# Editing an antibody against a DUF4404 family protein

Our target was a small DUF4404 family protein from a Betaproteobacteria bacterium. The site we followed was a largely helical surface with an adjoining loop.

Target sequence: MSEPQNSASTGSERKVDLREVERLVTAIEDDLAKVRSGSADVQALRDEVDSLKQLLDSGATTHEPVHDRLRSLHGLLDTLVDDAIQGARYVAEIGRMLGM

Starting antibody Fv: VH: EVQLQQSGPELVKPGASVKMSCKASGYSDDDWPLHWVKQKPGQGLEWIGYIFPKYNLIKYNEKFKGKATLTSDKSSSTAYMELSSLASEDSAVYYCARKDWEGVLLYWGQGTLVTVSA VL: NIMMTQSPSSLAVSAGEKVTMSCKSSQSLLNNDGGQLYLAWYQQKPGQSPKLLIYWASNRDSGVPDRFTGSGSGTDFTLTISSVQAEDLAVYYCHQYRRPTTFGGGTKLEIK

This is the structural model for those sequences.
């Protein structure tokens, strides 16, 4: 089975499905509710999720700010080590949303 | 393409400190964590830690706490590692590396050789 | 930390021979959802930076020849080179990236 080709051109911005982003935020929030740790990486994740949630709740109509926050969220989830958080799942979902 | 350019080799005395740099070019993004890896001559690879410049989030392998200090300068898109209290076991090539979207260390710098000699 | 153990530490073979090397982790490298194995293989030729060969235990990176095959499950992994070539002279490292990140000690491959 050949590897899927990424047909996205460099510098091209893709619109993300905001309802998918909302579902992602909700899922991450549910995981975070189970986390007892106050470590700096968990707190950075909480803060970024809160910022993304506020952006979505404001009725944001532009996709560029959402795209930028998803990139940041991906980086945080990729570095996070906590058994309560399904980081690898979320990393894969964000990669798909961003066309990566 | 993301490319990581590291500072040149260092020859230092025992007990001294050294600070090396890693600068990203290409389609790099300051939002991504940057990892540091040690390799002693003829030996394997050892993870030191990472820095995530956007959040100033830093994590060390416990073995390197107190030895390595990771910093970044957001205005120049450059990450730094300082090694303190150098001894012979610190002689190594030090790499910076970044992960791709799959979480694998795909992009590696050319390495900075540190030689500690009496 | 997840400890990674590679074997053998070195080997020497003739061109055209099959080579298999082993990597074992002290903990499972499956993600929490059981779908993916956080295991990579790197090739480091003399004087060069490590270069990715295999990710997710069995996926070849772009441009890696078909003679390189990764396999394994849970805690036991192998890299196989089906017909070794002269340019395969290198040290091969396994790498876990589930928590945080740990490399194996390496397997040095020499060509007789």
């Amino acid at each position: 089975m050949s590897e899927p080709q990424n047909s996205a051109s460099t510098g091209s911005e893709r619109k993300v499905d905001l309802r998918e982003v909302e579902r992602l935020v909700t899922a991450i929030e549910d995981d975070l509710a189970k986390v007892r740790s106050g470590s700096a990486d968990v707190q950075a994740l909480r803060d970024e999720v809160d910022s993304l949630k506020q952006l979505l709740d404001s009725g944001a109509t532009t996709h560029e700010p959402v795209h930028d926050r998803l990139r940041s969220l991906h980086g945080l989830l990729d570095t996070l080590v906590d058994d309560a958080i399904q980081g690898a799942r979320y990393v894969a979902e964000i990669g798909r949303m961003l066309g990566m | 393409e993301v490319q990581l350019q590291q500072s040149g080799p260092e020859l230092v005395k025992p007990g001294a400190s050294v600070k090396m740099s890693c600068k990203a070019s290409g389609y790099s993004d300051d939002d991504w964590p940057l990892h540091w890896v040690k390799q002693k001559p003829g030996q394997g690879l050892e993870w030191i830690g990472y820095i995530f410049p956007k959040y100033n989030l830093i994590k060390y392998n416990e073995k390197f706490k107190g030895k390595a200090t990771l910093t970044s300068d957001k205005s120049s898109s450059t990450a730094y590692m300082e090694l303190s209290s150098l001894a012979s076991e610190d002689s190594a090539v030090y790499y910076c590396a970044r992960k791709d979207w799959e979480g694998v260390l795909l992009y590696w710098g050319q390495g900075t050789l540190v030689t500690v000699s009496a | 930390n997840i400890m990674m153990t590679q074997s053998p530490s070195s080997l020497a073979v003739s061109a055209g021979e099959k080579v298999t090397m082993s990597c074992k982790s002290s903990q499972s490298l499956l993600n929490n959802d059981g779908g993916q194995l956080y295991l990579a293989w790197y090739q480091q030729k003399p004087g060069q930076s490590p270069k990715l060969l295999i990710y997710w235990a069995s996926n070849r990176d772009s441009g890696v020849p078909d003679r390189f095959t990764g396999s394994g499950s849970g805690t036991d992994f192998t890299l196989t080179i089906s017909s070794v070539q002269a340019e395969d002279l290198a040290v091969y490292y396994c790498h876990q990236y589930r928590r945080p990140t740990t490399f194996g000690g390496g397997t040095k491959l020499e060509i007789k």

Every structure and binding outcome here was a computational prediction, and none came from an assay. H: and L: mark the antibody's heavy and light chains, target residues carry no prefix, and numbering runs sequentially along each chain. A script made each set of edits on the current lead, the best design so far. Initially that was the starting antibody, which had no reliable placement on the target.

## Trial 1: H:Y55S, L:Y38S and L:Y55D

We began with three tyrosines, in CDR-H2, CDR-L1 and the light framework, whose contacts were unknown. The predicted outcome for target engagement was a loss. The placement remained uncertain, leaving no contacts to explain why.

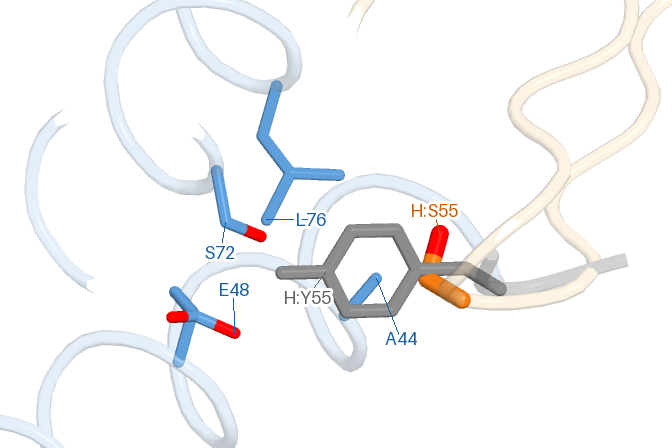
H:Y55S near A44, E48, S72 and L76, with the old side chain gray, the new one orange and target residues blue. Dashes in these pictures mark polar contacts in a single prediction; the text goes by what most predictions agree on, which may be fewer bonds.

## Trial 2: H:D29F

Next, a CDR-H1 aspartate, also without known contacts, became phenylalanine. The model said this greatly strengthened the interface, and the variant became the current lead.

The antibody now had a credible pose, yet H:F29 made no consistent target contact. Perhaps it helped shape its loop, but the contacts did not explain the gain.

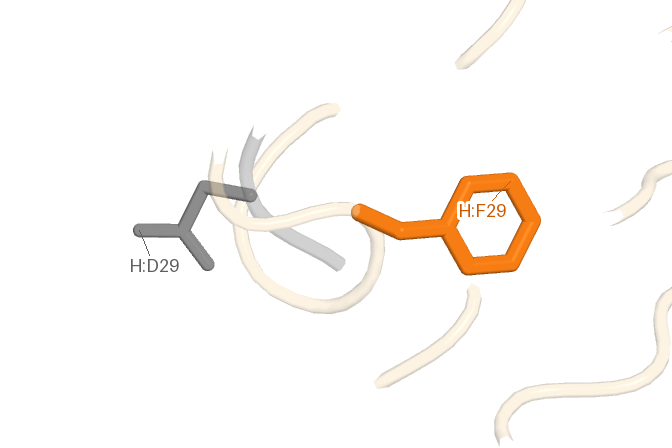
H:D29F, with the old binder laid onto the new pose and no target residue close enough to draw.

## Trial 3: H:F52W, H:W101R and H:G103K

In CDR-H2, H:F52 rested on G75 and L76. In CDR-H3, H:W101 lay against R71, H74, L98 and M100, with a backbone hydrogen bond to H74, while H:G103 grazed D78.

Under this variant, predicted interaction was strongly disfavoured. No dependable pose remained. Putting arginine on a partly hydrophobic patch was a plausible cause, although either of the other enlargements could have crowded the interface.

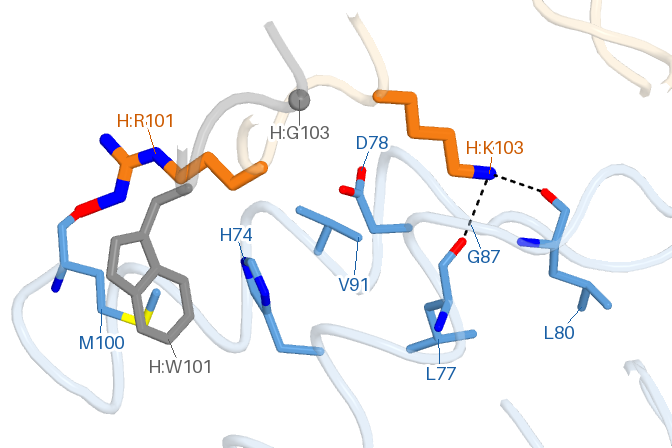
H:W101R and H:G103K, with target residues including H74, D78, V91 and M100.

## Trial 4: H:Y50S, H:K99R and L:R99H

Here H:Y50 touched T79, H:K99 formed a salt bridge with D78, and L:R99, in CDR-L3, touched V81 and paired with D83. The prediction was a loss of affinity.

The pose shifted. H:R99 kept its bridge, but H:S50 scarcely reached T79 and L:H99 had no lasting contact. Those losses probably outweighed the packing gained elsewhere.

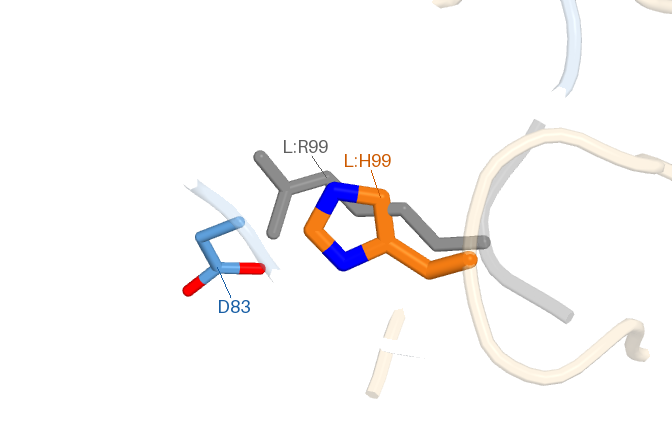
L:R99H beside D83, with the old binder laid onto the new pose.

## Trial 5: H:L57D

This CDR-H2 leucine sat against A40 and D41. The computed outcome for engagement was a large loss, and the antibody could no longer be placed reliably. Aspartate removed a nonpolar surface and brought negative charge beside D41, and either change could have hurt.

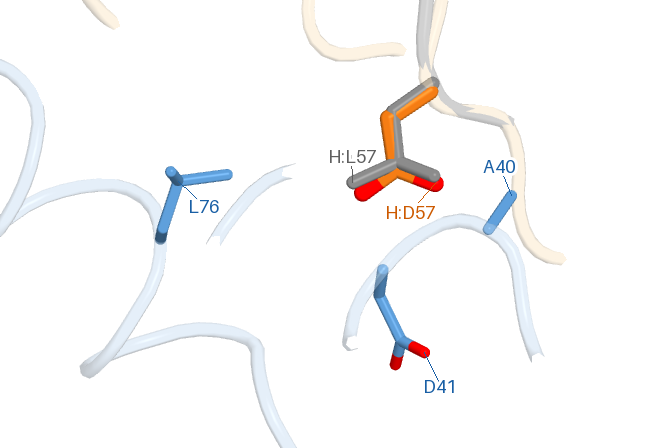
H:L57D laid onto the earlier pose, near A40, D41 and L76.

## Trial 6: H:P33L, L:N31D and L:R98Y

H:P33 in CDR-H1 touched T79, L:N31 in CDR-L1 touched A88, and L:R98 in CDR-L3 had no regular partner. The modelled interface grew stronger, and all three edits entered the current lead.

In a shifted pose, H:L33 spread across G75, D78 and T79. L:D31 formed a salt bridge with R89, and both it and L:Y98 met Q86. Elsewhere, H:Y50 gained a hydrogen bond to the T79 backbone, while H:W101 reached V91 but lost its hydrogen bond to H74. Broader packing and complementary charge probably helped, though we could not credit any one edit.

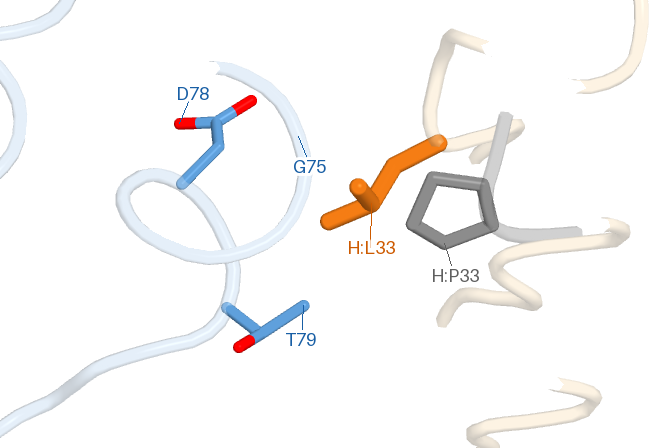
H:P33L with G75, D78 and T79.

## Trial 7: H:L33E and H:K99R

H:L33 now covered G75, D78 and T79, and H:K99 paired with D78. With these edits, interaction was predicted to be heavily disfavoured.

No trustworthy pose emerged. Since H:K99R had preserved its salt bridge in trial 4, suspicion fell on the glutamate placed beside acidic D78, although that edit was never tried alone.

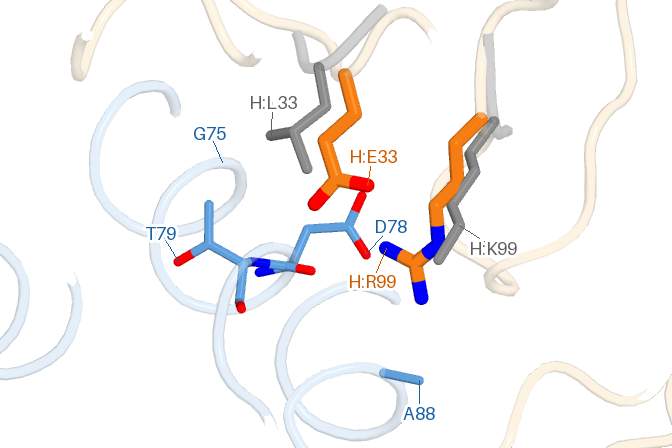
H:L33E and H:K99R laid onto the earlier pose, with G75, D78, T79 and A88.

## Trial 8: H:L33T, H:F52T and L:G34L

Between them, H:L33 and H:F52 covered G75, L76, D78 and T79, while L:G34 brushed R89. Predicted affinity fell sharply.

The placement again became uncertain. Glycine leaves room on a helix for a partner's bulky side chains, and two threonines may have been too small to fill the space over G75. The new leucine might also have distorted CDR-L1.

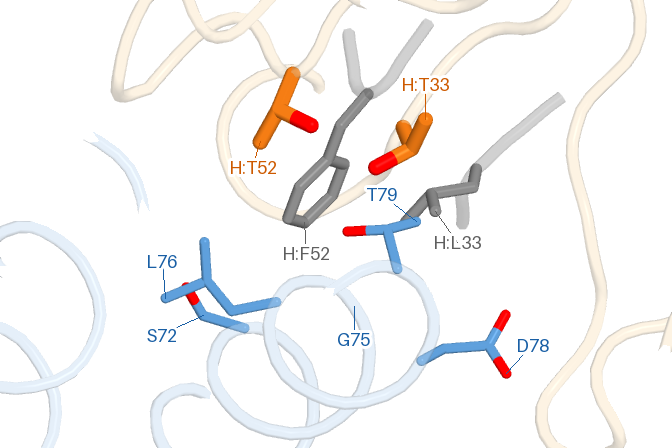
H:L33T and H:F52T with S72, G75, L76, D78 and T79.

## Trial 9: L:D33E and L:P100G

L:D33 in CDR-L1 only just reached R89, and L:P100 in CDR-L3 leaned on V81. The predicted outcome for engagement was an improvement, so both edits joined the current lead.

L:E33 settled against R89, plausibly through its extra reach. L:G100 kept only a faint contact with V81, but its flexibility may have allowed the new backbone hydrogen bond between L:Y98 and Q86. Notice that the gain came despite losing the H:K99 salt bridge to D78.

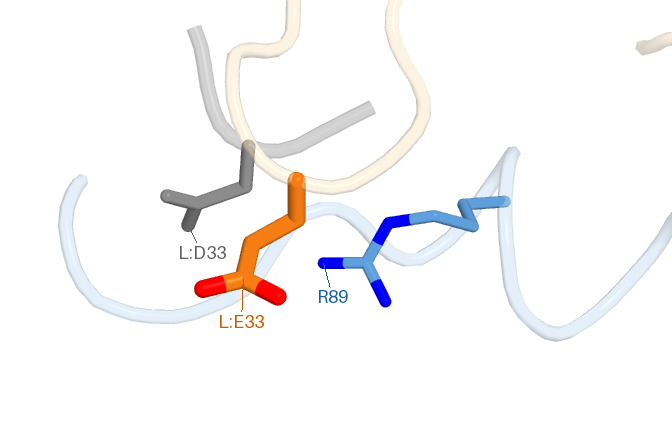
L:D33E beside R89.

## Trial 10: L:G34E and L:R99N

L:G34 skimmed R89, while L:R99 lay on V81 and held D83 through a salt bridge and a hydrogen bond to its backbone. The model indicated a much weaker interface.

The pose moved, and L:N99 retained only V81. L:E34 met R89 and paired with R96, but also approached the like-charged E93. That repulsion, or the release of D83, could have explained the drop.

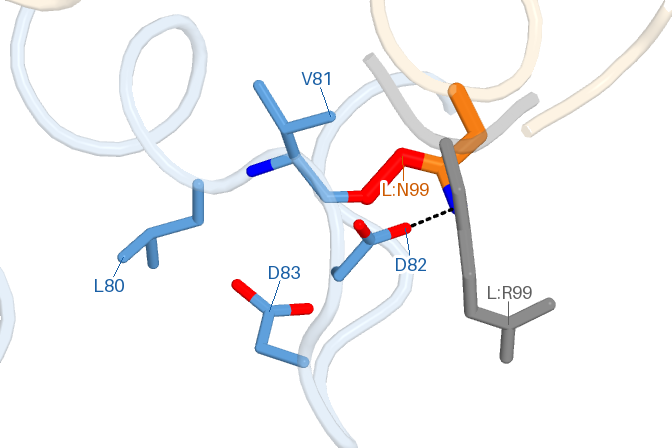
L:R99N with L80, V81, D82 and D83.

## Trial 11: H:Y55K, H:L57P and L:D31E

H:Y55 hydrogen-bonded to E48 and touched L76, H:L57 met A40 and D41, and L:D31 engaged Q86 and R89. Under this variant, computed interaction was strongly disfavoured.

With no reliable pose, we could only speculate. Proline may have bent CDR-H2, lysine lacked the tyrosine's ring, and glutamate may have altered the fit at R89.

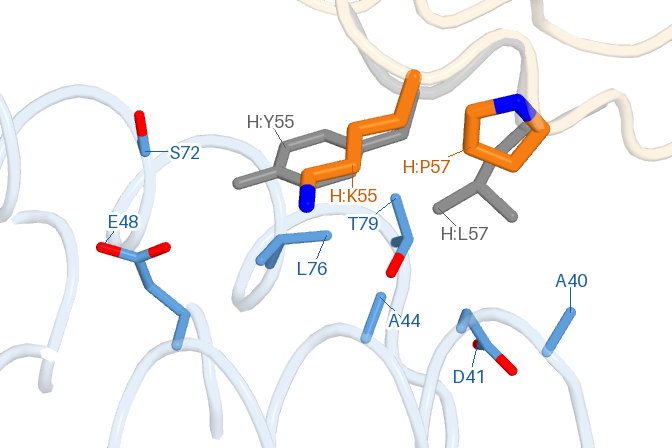
H:Y55K and H:L57P laid onto the earlier pose, with target residues including A40, D41, E48 and L76.

## Trial 12: L:Y38G

This CDR-L1 tyrosine rested on Q86 and A88. The predicted result was a large loss of affinity.

Glycine made no stable contact, and H:W101 also came away from V91 and I94. The ring therefore seemed to support the fit beyond its immediate neighbours.

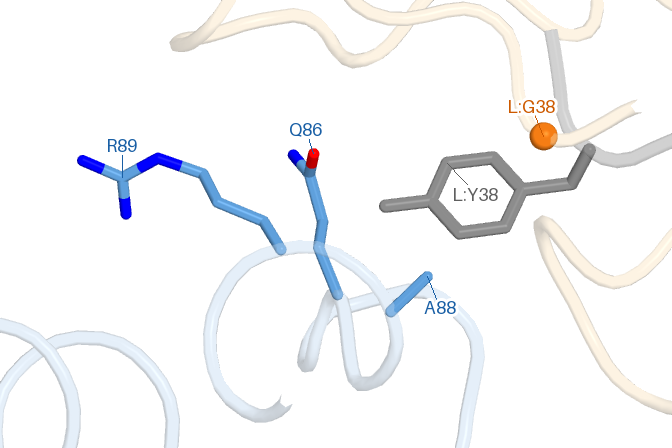
L:Y38G with Q86, A88 and R89.

## Trial 13: H:F52Y and H:L57K

Back in CDR-H2, H:F52 covered G75, L76 and T79, and H:L57 touched A40 and D41. The modelled outcome for engagement was a large loss.

Yet H:Y52 kept its packing and hydrogen-bonded to the S72 backbone, while H:K57 formed a salt bridge with D41. The pose shifted, however, and light-chain contacts with Q86 and V81 were lost. The new polar bonds may not have repaid that disruption or the cost of shedding water.

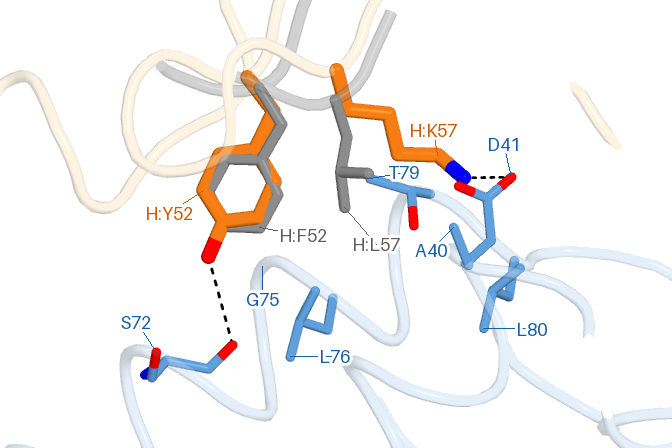
H:F52Y and H:L57K with target residues including D41, S72, G75, L76 and T79.

## Trial 14: H:D31T and H:W101F

H:D31 in CDR-H1 touched R71, while H:W101 spanned H74, V91, I94, G95, L98 and M100. The model said these edits weakened the interface.

H:T31 still met R71, but H:F101 missed I94 and L98. The smaller ring probably filled the hydrophobic patch less well, though removing the charge near R71 may have contributed.

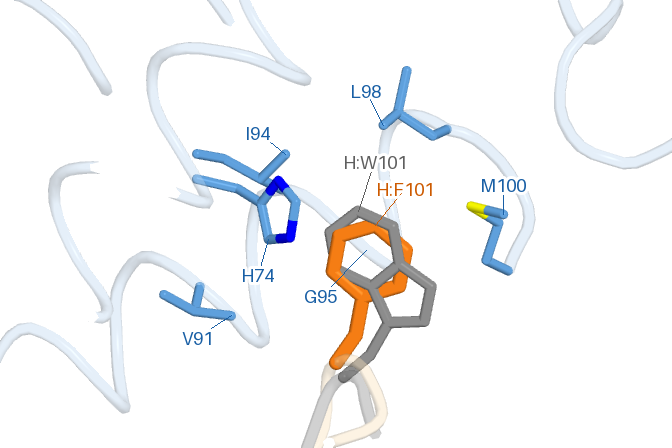
H:W101F with H74, V91, I94, G95, L98 and M100.

## Trial 15: L:Y38T

The tyrosine against Q86 and A88 now became threonine. Predicted interaction was heavily disfavoured.

L:T38 hardly reached A88. As the pose shifted, L:D31 lost Q86 and its bridge to R89, and H:W101 lost V91. Like glycine, threonine seemed too small to replace the ring.

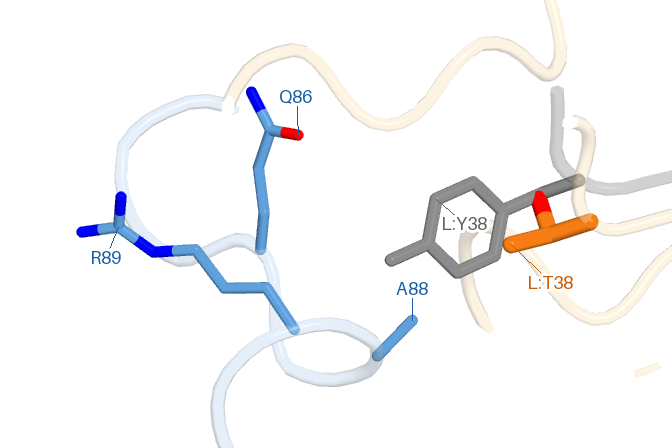
L:Y38T with Q86, A88 and R89.

## Trial 16: H:D31E

Here the aspartate against R71 grew by one carbon. Predicted affinity was essentially unchanged, and the current lead stayed. H:E31 added a salt bridge with R71, whose benefit was perhaps offset by restraining a more flexible side chain.

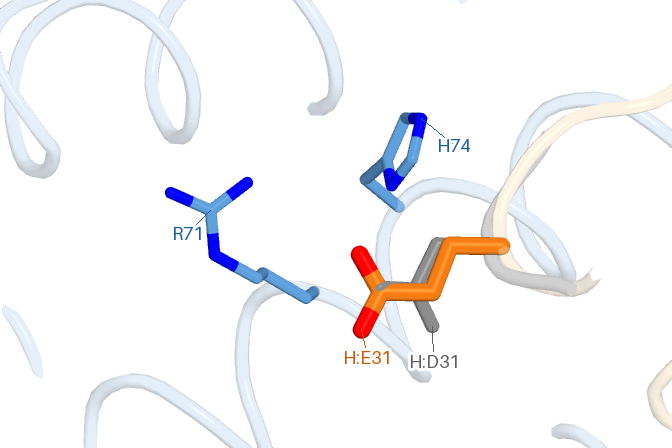
H:D31E with R71 and H74.

## What this target wanted from a binder

The best design came from trial 9 and carried H:D29F, H:P33L, L:N31D, L:D33E, L:R98Y and L:P100G. Its interface was confidently modelled, and its predicted binding was far better than at the start.

Final sequence: VH: EVQLQQSGPELVKPGASVKMSCKASGYSFDDWLLHWVKQKPGQGLEWIGYIFPKYNLIKYNEKFKGKATLTSDKSSSTAYMELSSLASEDSAVYYCARKDWEGVLLYWGQGTLVTVSA VL: NIMMTQSPSSLAVSAGEKVTMSCKSSQSLLDNEGGQLYLAWYQQKPGQSPKLLIYWASNRDSGVPDRFTGSGSGTDFTLTISSVQAEDLAVYYCHQYYRGTTFGGGTKLEIK

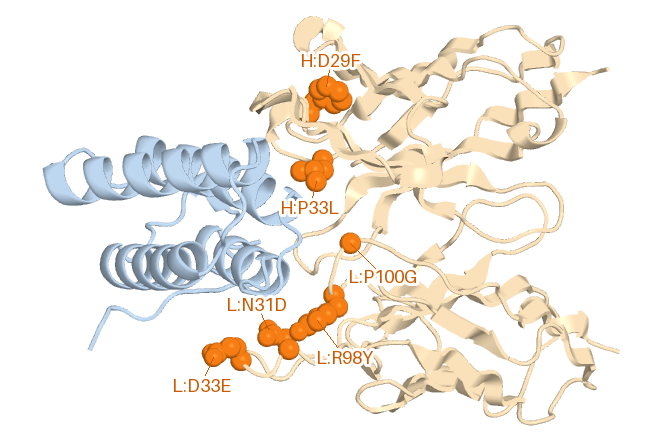
The final complex, with the target pale blue, the binder pale orange and side chains that differ from the start as orange spheres.

So what did the predictions favour? On the helices, they favoured substantial nonpolar and aromatic side chains: H:W101 on the patch around V91, I94 and L98, H:L33 and H:F52 around G75 and T79, H:L57 against A40 and D41, and L:Y38 against A88. H:Y50, H:K54 and H:Y55 supplied hydrogen bonds, and H:F29 apparently helped indirectly.

Around the target's loop, the favoured light chain matched charges, with basic L:R99 at D83 and acidic L:D31 and L:E33 at R89, while L:Y98 lay against Q86.

The clearest things to avoid, from single edits, were shrinking L:Y38 and putting aspartate in place of H:L57. Combined edits also argued against charged or smaller replacements for H:L33 and H:W101. An extra salt bridge was no guarantee, since the one between H:K99 and D78 returned in several poorer designs. Above all, the predictions favoured keeping both chains closely packed against the target.